Nanobody against an asterid S-phase kinase-associated protein: substitution notes

The nanobody covered a polar edge of its target, an S-phase kinase-associated protein from asterids (possibly one domain of it), where short strands met a loop rich in proline, serine and threonine. Proteins of this family are best known as adaptors in ubiquitin ligase complexes.

Target sequence: MSSSKTIVLRSSDGETFVVDEVVAVESQTIKHMIEDGCADTSIPLPNVTSKILSKVIEYCKKHVETPNSDERSLKRILNPLILTL
Starting nanobody sequence: QVQLVESGGGLVQPGGSLRLSCAASGSISRFNYVGWYRQAPGEQRESVASMLRKGSAIYADSVKGRFTISRDNAKNTVALQMNSLKPEDTAVYYCHASYRLRGEVYDYWGQGTQVTVSS

Structure prediction before any mutation:
Amino acid sequence: MSSSKTIVLRSSDGETFVVDEVVAVESQTIKHMIEDGCADTSIPLPNVTSKILSKVIEYCKKHVETPNSDERSLKRILNPLILTL
Amino acid sequence: QVQLVESGGGLVQPGGSLRLSCAASGSISRFNYVGWYRQAPGEQRESVASMLRKGSAIYADSVKGRFTISRDNAKNTVALQMNSLKPEDTAVYYCHASYRLRGEVYDYWGQGTQVTVSS
Repeated sequence: MSSSKTIVLRSSDGETFVVDEVVAVESQTIKHMIEDGCADTSIPLPNVTSKILSKVIEYCKKHVETPNSDERSLKRILNPLILTL
Repeated sequence: QVQLVESGGGLVQPGGSLRLSCAASGSISRFNYVGWYRQAPGEQRESVASMLRKGSAIYADSVKGRFTISRDNAKNTVALQMNSLKPEDTAVYYCHASYRLRGEVYDYWGQGTQVTVSS
């Protein structure tokens, strides 16, 4: 079984989420932190609860699997949360 | 094992300042992440401030501009300077350190120090 690079995200309430880097970089905020060299650690997201973060991760996974599907409408709902990650 | 011990909590009036300190029993230079969390009675624990290995600091919006995290690897300490304190900052504050080794996340937490902001 081949492995892919994974990123650990830490919600404001301290819960960790392990996600593939490909999924994580759907968020420009997380992509920027990875580019700053934060990828070898847990990435703290102090303004996003675990409940919200799980939804953001689910959205990002779906977007990687089916690019260009209804991205615009979901982006309007999630965009403020993604930008403040 | 690594032990984290907080100090510097106490009672302060609104608008006042406190400096929290966290002493580590092992080298904190190996931790990729150090930070402070807080928990008020009846509320969910929340991240306050984090500092990454390369020195980047990340703050909760509620404390940005008022709190400053710092890290001294030579002294094995993490500090939180808290200015312009508000009653809403009343909570138990926890020191936290974390690293990742071979896919596993290791977390270390202090016992907490009480901060009370009240007139």

Residues were numbered sequentially along each chain, so nanobody numbers may differ from the usual antibody schemes. On the target, the surface comprised the strand residues Val8, Arg10 and Thr16, the turn at Ser12 and Asp13, and the loop from Gly37 to Asn47. In the starting model, the nanobody's CDR1 and CDR2 lay over the loop, with Leu52 and Ile58 against Pro44. CDR3 reached the strands, where Asp107 formed a salt bridge with the target's Arg10. Framework residues Gln44, Ser47 and Asp61 held the turn and the loop's far end.

All structures and outcomes here were computed, not measured: each effect came from a structure prediction model's interface score, and no experiment has confirmed any of them. Each mutant below was compared with the parent, meaning the best design up to that point.

1. Per the model, arginine in place of Leu52 together with arginine in place of Tyr59 probably impaired recognition of the target. The parent stayed. Both positions are in CDR2. Leu52 had rested on the target's Cys38 and Pro44, while Tyr59 only grazed Pro46 and Asn47. With both arginines present, the model no longer gave a dependable placement. Charged side chains probably suited the largely apolar footing of Leu52 poorly, though the two substitutions were not separated.

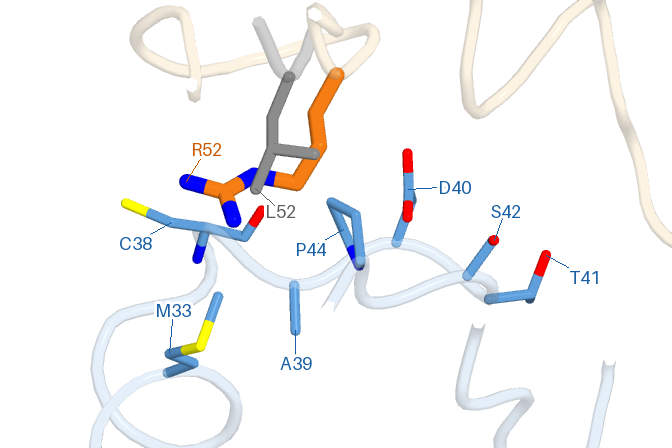
Arginine in place of Leu52, with the old side chain gray, the new one orange and target residues, including Cys38, Thr41 and Pro44, blue. Dashes in these pictures mark polar contacts in a single prediction; the description keeps to bonds found in a majority of the models.

2. Log: mutant = leucine in place of Ile58 and leucine in place of Arg100, versus the parent; predicted better. It became the new parent. In CDR2, Ile58 had touched the target's Pro44 and Pro46, and Leu58 kept only Pro44. In CDR3, Arg100 had hydrogen-bonded to Thr6 and lain on Val8; Leu100 gave up the hydrogen bonds but touched both Val8 and Thr41. Nearby, Val105 gained contact with Thr16. An apolar side chain at position 100 may have suited Val8 better, but the gain belonged to the pair.

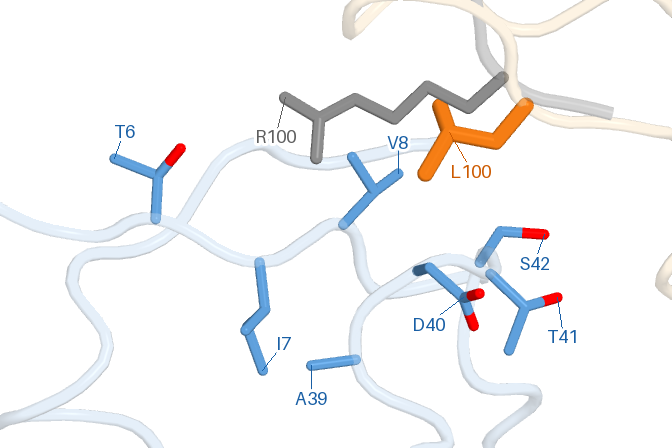
Leucine in place of Arg100, shown with target residues Thr6, Val8 and Thr41.

3. Due to isoleucine in place of Asn32 and glycine in place of Ser50, the interaction was undermined, and by a large margin in the prediction. The parent stayed. Asn32, in CDR1, had sat against the target's Thr41, and Ser50, in CDR2, had made slight contact with Pro44. Neither new residue could be placed reliably. Isoleucine cannot hydrogen-bond through its side chain, a likely drawback beside the polar Asp40, Thr41 and Ser42.

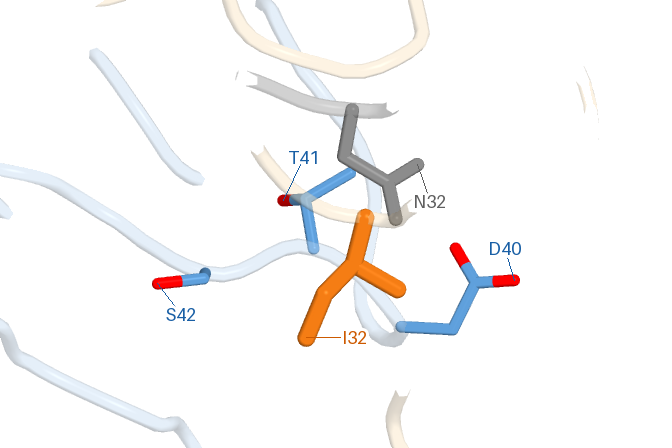
Isoleucine in place of Asn32, shown with target residues Asp40, Thr41 and Ser42.

4. With tryptophan in place of Tyr59 and asparagine in place of Asp107, the binder's hold on the target was predicted to loosen severely. The parent stayed. Tyr59 had been a marginal CDR2 contact near Pro46 and Asn47, whereas Asp107, in CDR3, had carried the salt bridge with the target's Arg10. The model was unsure of the mutant's whole arrangement. Asparagine has no charge and so could not replace that salt bridge, which probably mattered more than the change at the edge.

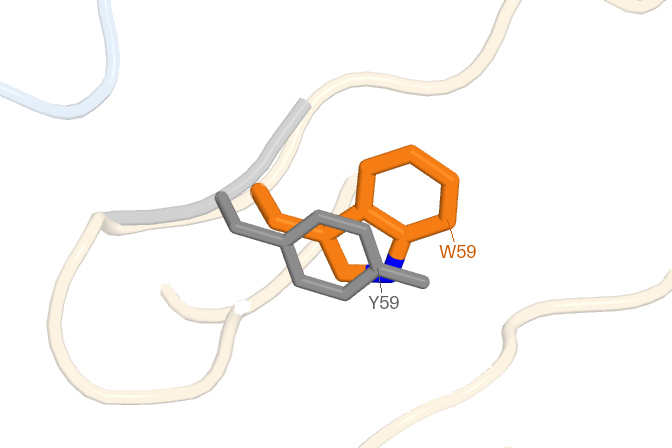
Tryptophan in place of Tyr59; no target residue lies close enough to be drawn.

5. Applied to the parent, asparagine in place of Ser50 and isoleucine in place of Asp107 strongly disfavored binding in the prediction. The parent stayed. Ser50 had only brushed the target's Pro44, while Asp107 had paired with Arg10. No trustworthy set of new contacts emerged. Isoleucine offers neither charge nor hydrogen bonding, so it probably left Arg10 without its partner; the share due to Asn50 remained unknown.

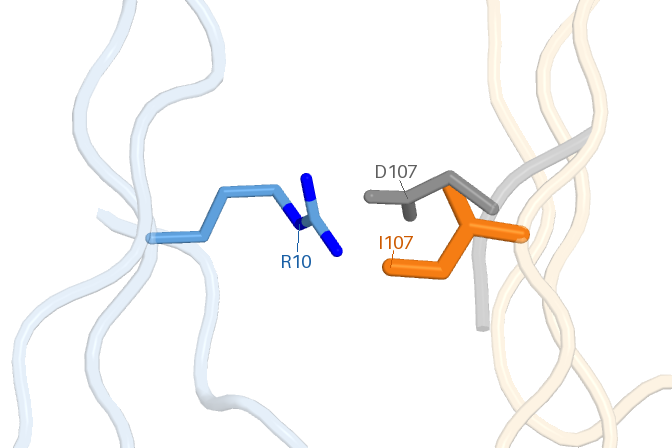
Isoleucine in place of Asp107, laid onto the parent's pose, with the target's Arg10.

6. Scored the variant with methionine in place of Leu52 and aspartate in place of Val105; predicted verdict, detrimental. The parent stayed. Met52 kept the CDR2 contacts with the target's Cys38 and Pro44. In CDR3, Val105 had touched Thr16, and Asp105 instead formed a salt bridge with Arg10 and a hydrogen bond to Ser42. Tyr33 lost its contact with Arg10, and Ser98 switched its hydrogen bond from Arg10 to Ser42. Since Asp107 already served Arg10, a second acid may have added little.

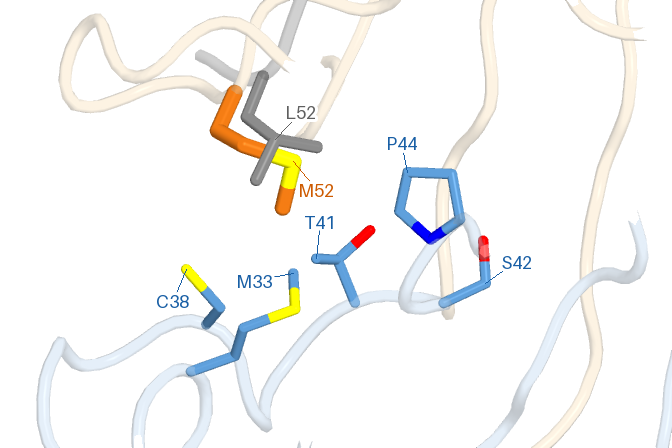
Methionine in place of Leu52, shown with target residues Met33, Cys38 and Pro44.

7. Per the model, glycine in place of Val105 and asparagine in place of Asp107 probably impaired recognition of the target, and heavily. The parent stayed. These CDR3 neighbors had done different jobs: Val105 lay against the target's Thr16, and Asp107 bridged to Arg10. The model could not settle the altered loop on the surface. The mutant lost an apolar side chain and a negative charge together, a combination that probably left this end of CDR3 poorly anchored.

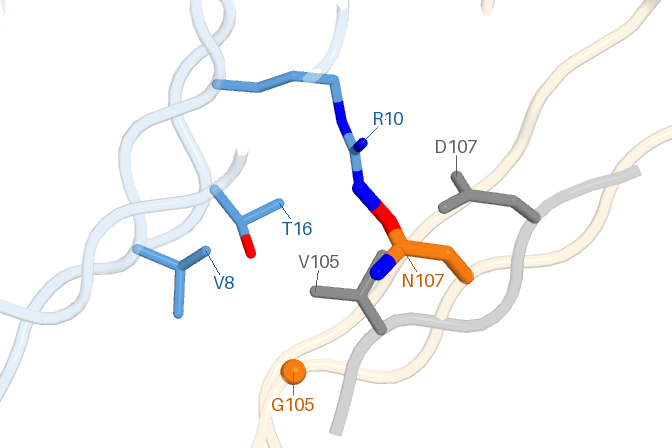
Glycine in place of Val105 and asparagine in place of Asp107, shown with target residues Val8, Arg10 and Thr16.

8. Log: mutant = tyrosine in place of Leu52 and glutamine in place of His96, versus the parent; predicted far worse. The parent stayed. Leu52 had filled a CDR2 position against the target's Cys38 and Pro44, and His96, in CDR3, had lain against Arg10. Neither replacement received a reliable position. Tyrosine is much bulkier than leucine and may not have fitted the same space, but the effect of Gln96 could not be told apart.

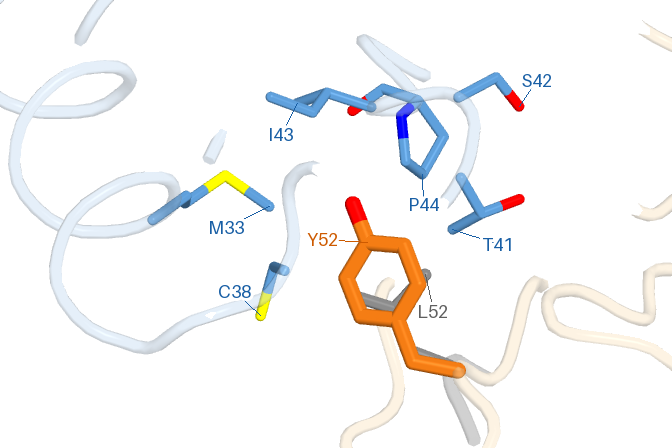
Tyrosine in place of Leu52, shown with target residues Cys38, Thr41 and Pro44.

9. Due to methionine in place of Ser56 and phenylalanine in place of Tyr59, the interaction was reinforced, according to the prediction. This mutant became the new parent. Ser56, in CDR2, had made no steady contact, whereas Met56 reached the target's Cys38. Phe59 stayed as marginal as Tyr59 had been, close to Pro46 and Asn47. In CDR1, Asn32 gained a hydrogen bond to the backbone of Asp40. The new apolar contact from Met56 was the likeliest contributor, though the pair was scored as one.

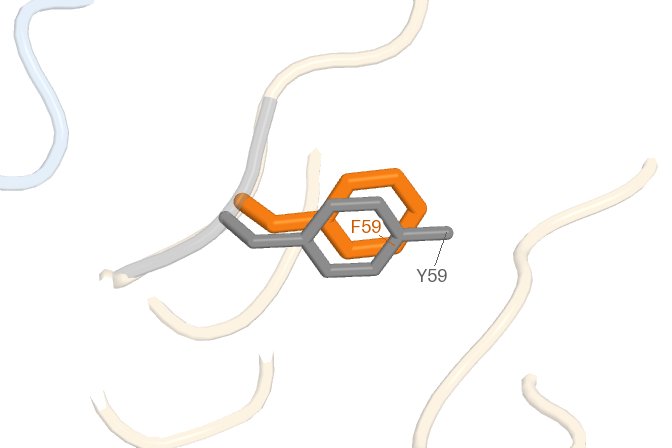
Phenylalanine in place of Tyr59; no target residue lies close enough to be drawn.

10. With glutamine in place of Leu58 and serine in place of Asp107, the binder's hold was predicted to loosen greatly. The parent stayed. Leu58 had rested on the target's Pro44 from CDR2, and Asp107 had held Arg10 from CDR3. The model lost confidence in how the mutant docked. Serine is uncharged and could not restore the salt bridge; polar Gln58 may also have been a poor match for proline.

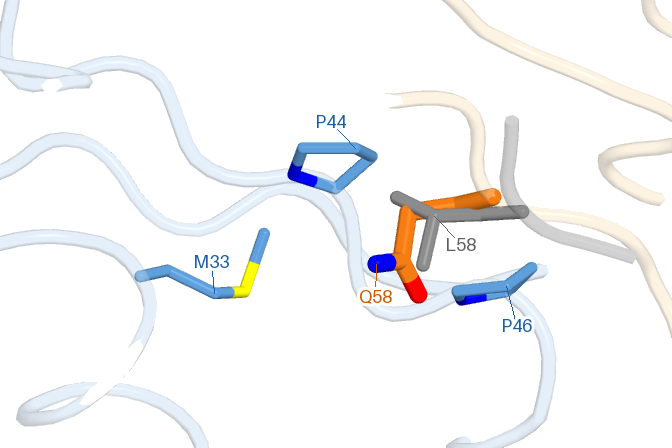
Glutamine in place of Leu58, shown with target residues Met33, Pro44 and Pro46.

11. Applied to the parent, isoleucine in place of Leu58 and serine in place of Asp107 strongly disfavored binding in the prediction. The parent stayed. Position 58 remained apolar this time, yet the pose was again unreliable, and neither the contact with the target's Pro44 nor the link to Arg10 could be confirmed. The shared loss of negative charge at position 107 was the simplest explanation for the similar outcomes of this mutant and the previous one.

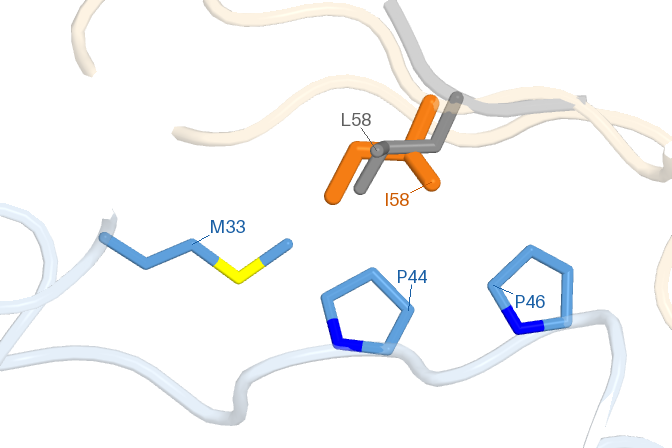
Isoleucine in place of Leu58, from the mutant that also carried Ser107, shown with target residues Met33, Pro44 and Pro46.

12. Scored the variant with isoleucine in place of Leu58 and arginine in place of Tyr99; predicted verdict, detrimental. The parent stayed. Ile58 was placed with confidence and touched both Pro44 and Pro46 of the target, where Leu58 had touched only Pro44. Tyr99, in CDR3, had made no steady contact, and neither did Arg99. The listed contacts therefore did not explain the decline.

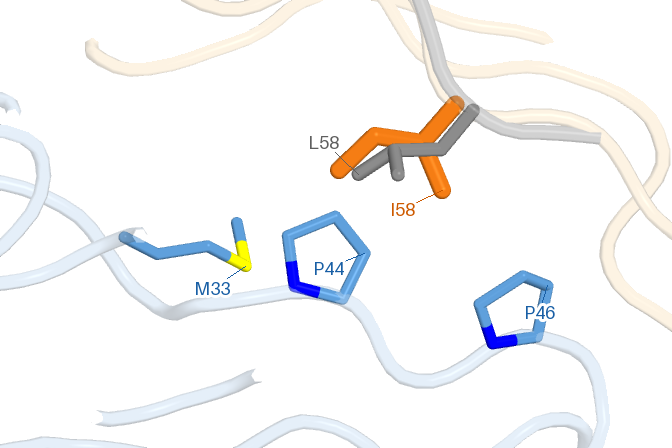
Isoleucine in place of Leu58, from the mutant that also carried Arg99, shown with target residues Met33, Pro44 and Pro46.

13. Per the model, valine in place of Leu58 and arginine in place of Asp107 probably impaired recognition of the target, by a large margin. The parent stayed. Leu58 had met the target's Pro44, and Asp107 had bridged to Arg10. The mutant had no dependable pose. Arginine at 107 put a positive charge where a negative one had faced Arg10, so repulsion was a likely cause; any cost of the smaller Val58 was hidden behind it.

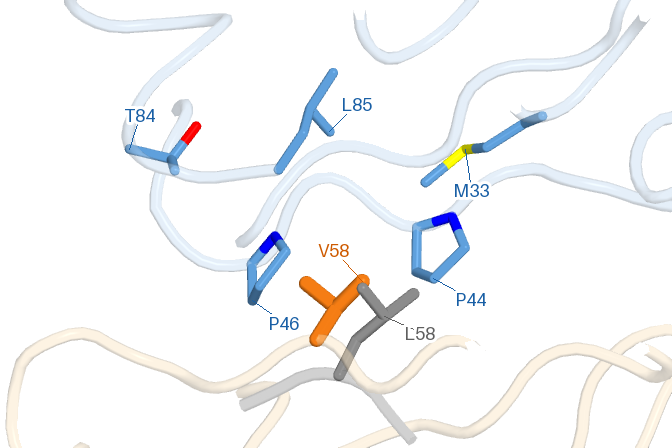
Valine in place of Leu58, shown with target residues Met33, Pro44 and Pro46.

14. Log: mutant = alanine in place of Ser98 and tyrosine in place of Leu100, versus the parent; predicted equivalent. The parent was kept. In CDR3, Ser98 had hydrogen-bonded to the target's Arg10, which Ala98 merely grazed. Tyr100 kept Val8 and Thr41 and added a hydrogen bond to Thr6. Tyr33 gained a hydrogen bond to Arg10, but Asn32 lost its contacts with Asp40 and Thr41, and Leu52 lost Cys38. Gains and losses may simply have offset each other.

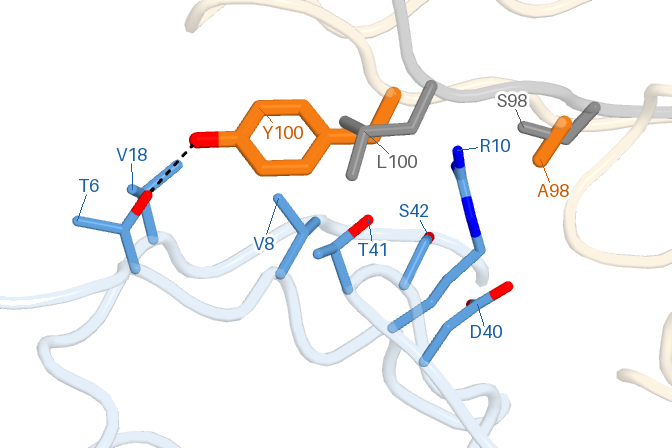
Tyrosine in place of Leu100 and alanine in place of Ser98, shown with target residues Thr6, Val8, Arg10 and Thr41.

15. Due to serine in place of Asn32 and glutamine in place of Tyr33, the interaction was strongly reinforced in the prediction. This mutant became the new parent. Asn32 had hydrogen-bonded to the target's Asp40 and touched Thr41; Ser32 hydrogen-bonded to Thr41 instead. Tyr33 had lain on Arg10 and Pro44, while Gln33 hydrogen-bonded to Thr41 and Ser42, including the backbone of Ser42. Compact polar side chains probably suited this polar stretch of loop, though the two were not tested apart.

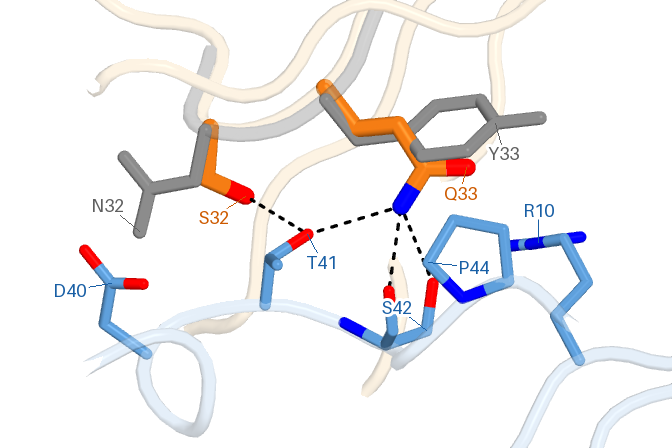
Glutamine in place of Tyr33 and serine in place of Asn32, shown with target residues Arg10, Thr41, Ser42 and Pro44.

16. With alanine in place of Ser32 and tyrosine in place of Arg53, the binder's hold was predicted to loosen severely. The parent stayed. Ser32 had hydrogen-bonded to the target's Thr41, and Arg53, in CDR2, had formed a salt bridge with Asp40. The model found no convincing placement for either new residue. Alanine cannot hydrogen-bond through its side chain and tyrosine carries no positive charge, so both polar links were probably lost.

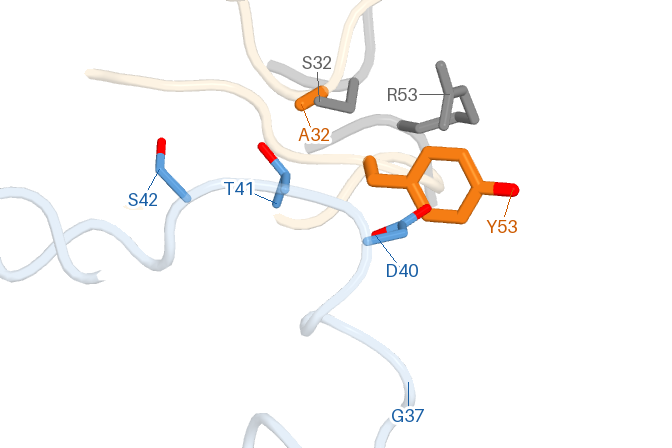
Alanine in place of Ser32 and tyrosine in place of Arg53, laid onto the parent's pose, with target residues Asp40, Thr41 and Ser42.

17. Applied to the parent, phenylalanine in place of Leu58 and threonine in place of Asp107 disfavored binding in the prediction. The parent stayed. Phe58 kept the target's Pro44 and Pro46 and added Met33. Thr107 retained a hydrogen bond to Arg10 but not the salt bridge, and Ser98 lost its own hydrogen bond to Arg10. A neutral partner was probably weaker than aspartate for a positively charged residue, and the extra contact from Phe58 did not make up the difference.

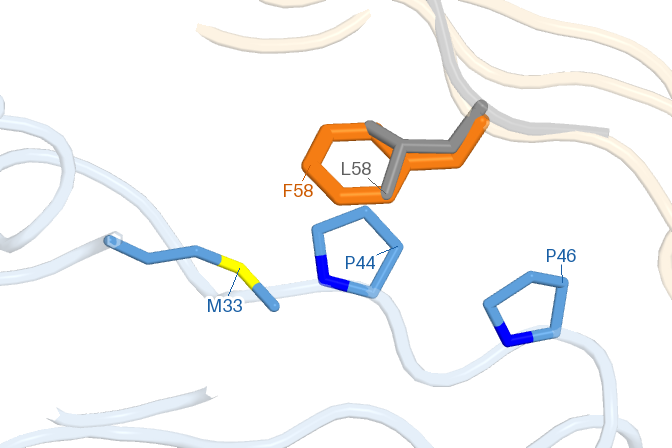
Phenylalanine in place of Leu58, shown with target residues Met33, Pro44 and Pro46.

18. Scored the variant with tyrosine in place of Gln33 and glycine in place of Met56; predicted verdict, strongly detrimental. The parent stayed. Tyr33 returned to the target's Arg10 and Pro44, giving up the hydrogen bonds of Gln33 to Thr41 and Ser42. Gly56 made no steady contact where Met56 had met Cys38, and Leu52 lost Thr41. The mutant probably suffered from losing both polar and apolar contacts, in shares that could not be assigned.

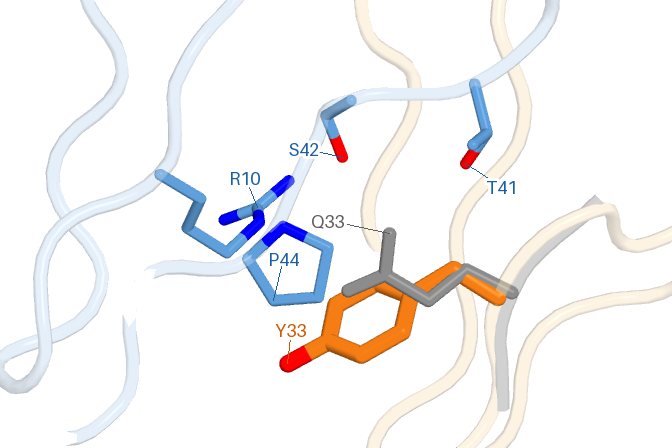
Tyrosine in place of Gln33, shown with target residues Arg10, Thr41, Ser42 and Pro44.

The best design overall was the mutant from paragraph 15, predicted to be far better than the starting nanobody. It carried Ser32, Gln33, Met56, Leu58, Phe59 and Leu100.

Final nanobody sequence: QVQLVESGGGLVQPGGSLRLSCAASGSISRFSQVGWYRQAPGEQRESVASMLRKGMALFADSVKGRFTISRDNAKNTVALQMNSLKPEDTAVYYCHASYLLRGEVYDYWGQGTQVTVSS

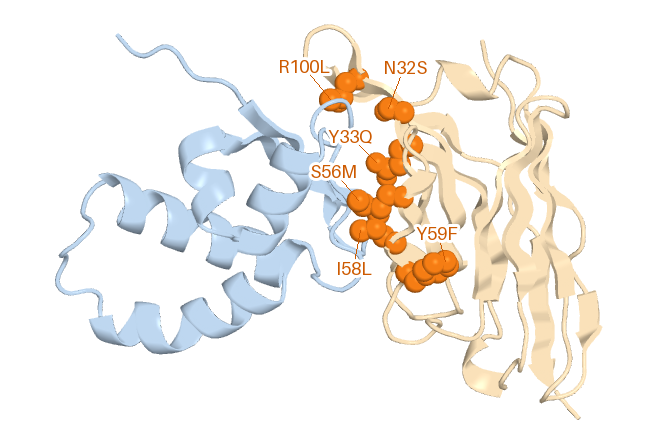
The whole final complex, with the target pale blue, the nanobody pale orange and the side chains that differ from the start shown as orange spheres.

What this target wants from a binder

The predictions most consistently favored a negative charge facing the target's Arg10. Every replacement of Asp107 scored worse, whether neutral, apolar or positively charged, and threonine, which kept a hydrogen bond, came in a less severely affected mutant. Each of these came with a second substitution, so the evidence is strong only as a pattern. Adding another acid at position 105 did not help.

Against the loop from Asp40 to Ser42, the predictions favored small or medium polar side chains in CDR1: serine at 32 and glutamine at 33. Isoleucine or alanine at 32, and a return to tyrosine at 33, all appeared in poorly scoring pairs. Arg53 opposite Asp40 also looked worth keeping, on the evidence of one paired trial.

Around Cys38 and Pro44, the predictions favored apolar side chains in CDR2: leucine at 52 and 58, with methionine at 56. No tested alternative to Leu52 came out ahead, and neither did any replacement for Leu58 once it was in place, though none was tried alone. In CDR3, leucine at 100 suited Val8 and Thr41, with tyrosine possibly as good, and valine at 105 remained the preferred choice beside Val8 and Thr16.

The framework contacts of Gln44, Ser47 and Asp61 with Asp13, Ser12 and Asn47 were never varied, so their importance is presumed rather than tested. The patterns to avoid were losing the acid opposite Arg10, placing charge at position 52, and putting purely apolar side chains at position 32. More contacts did not always bring a better prediction.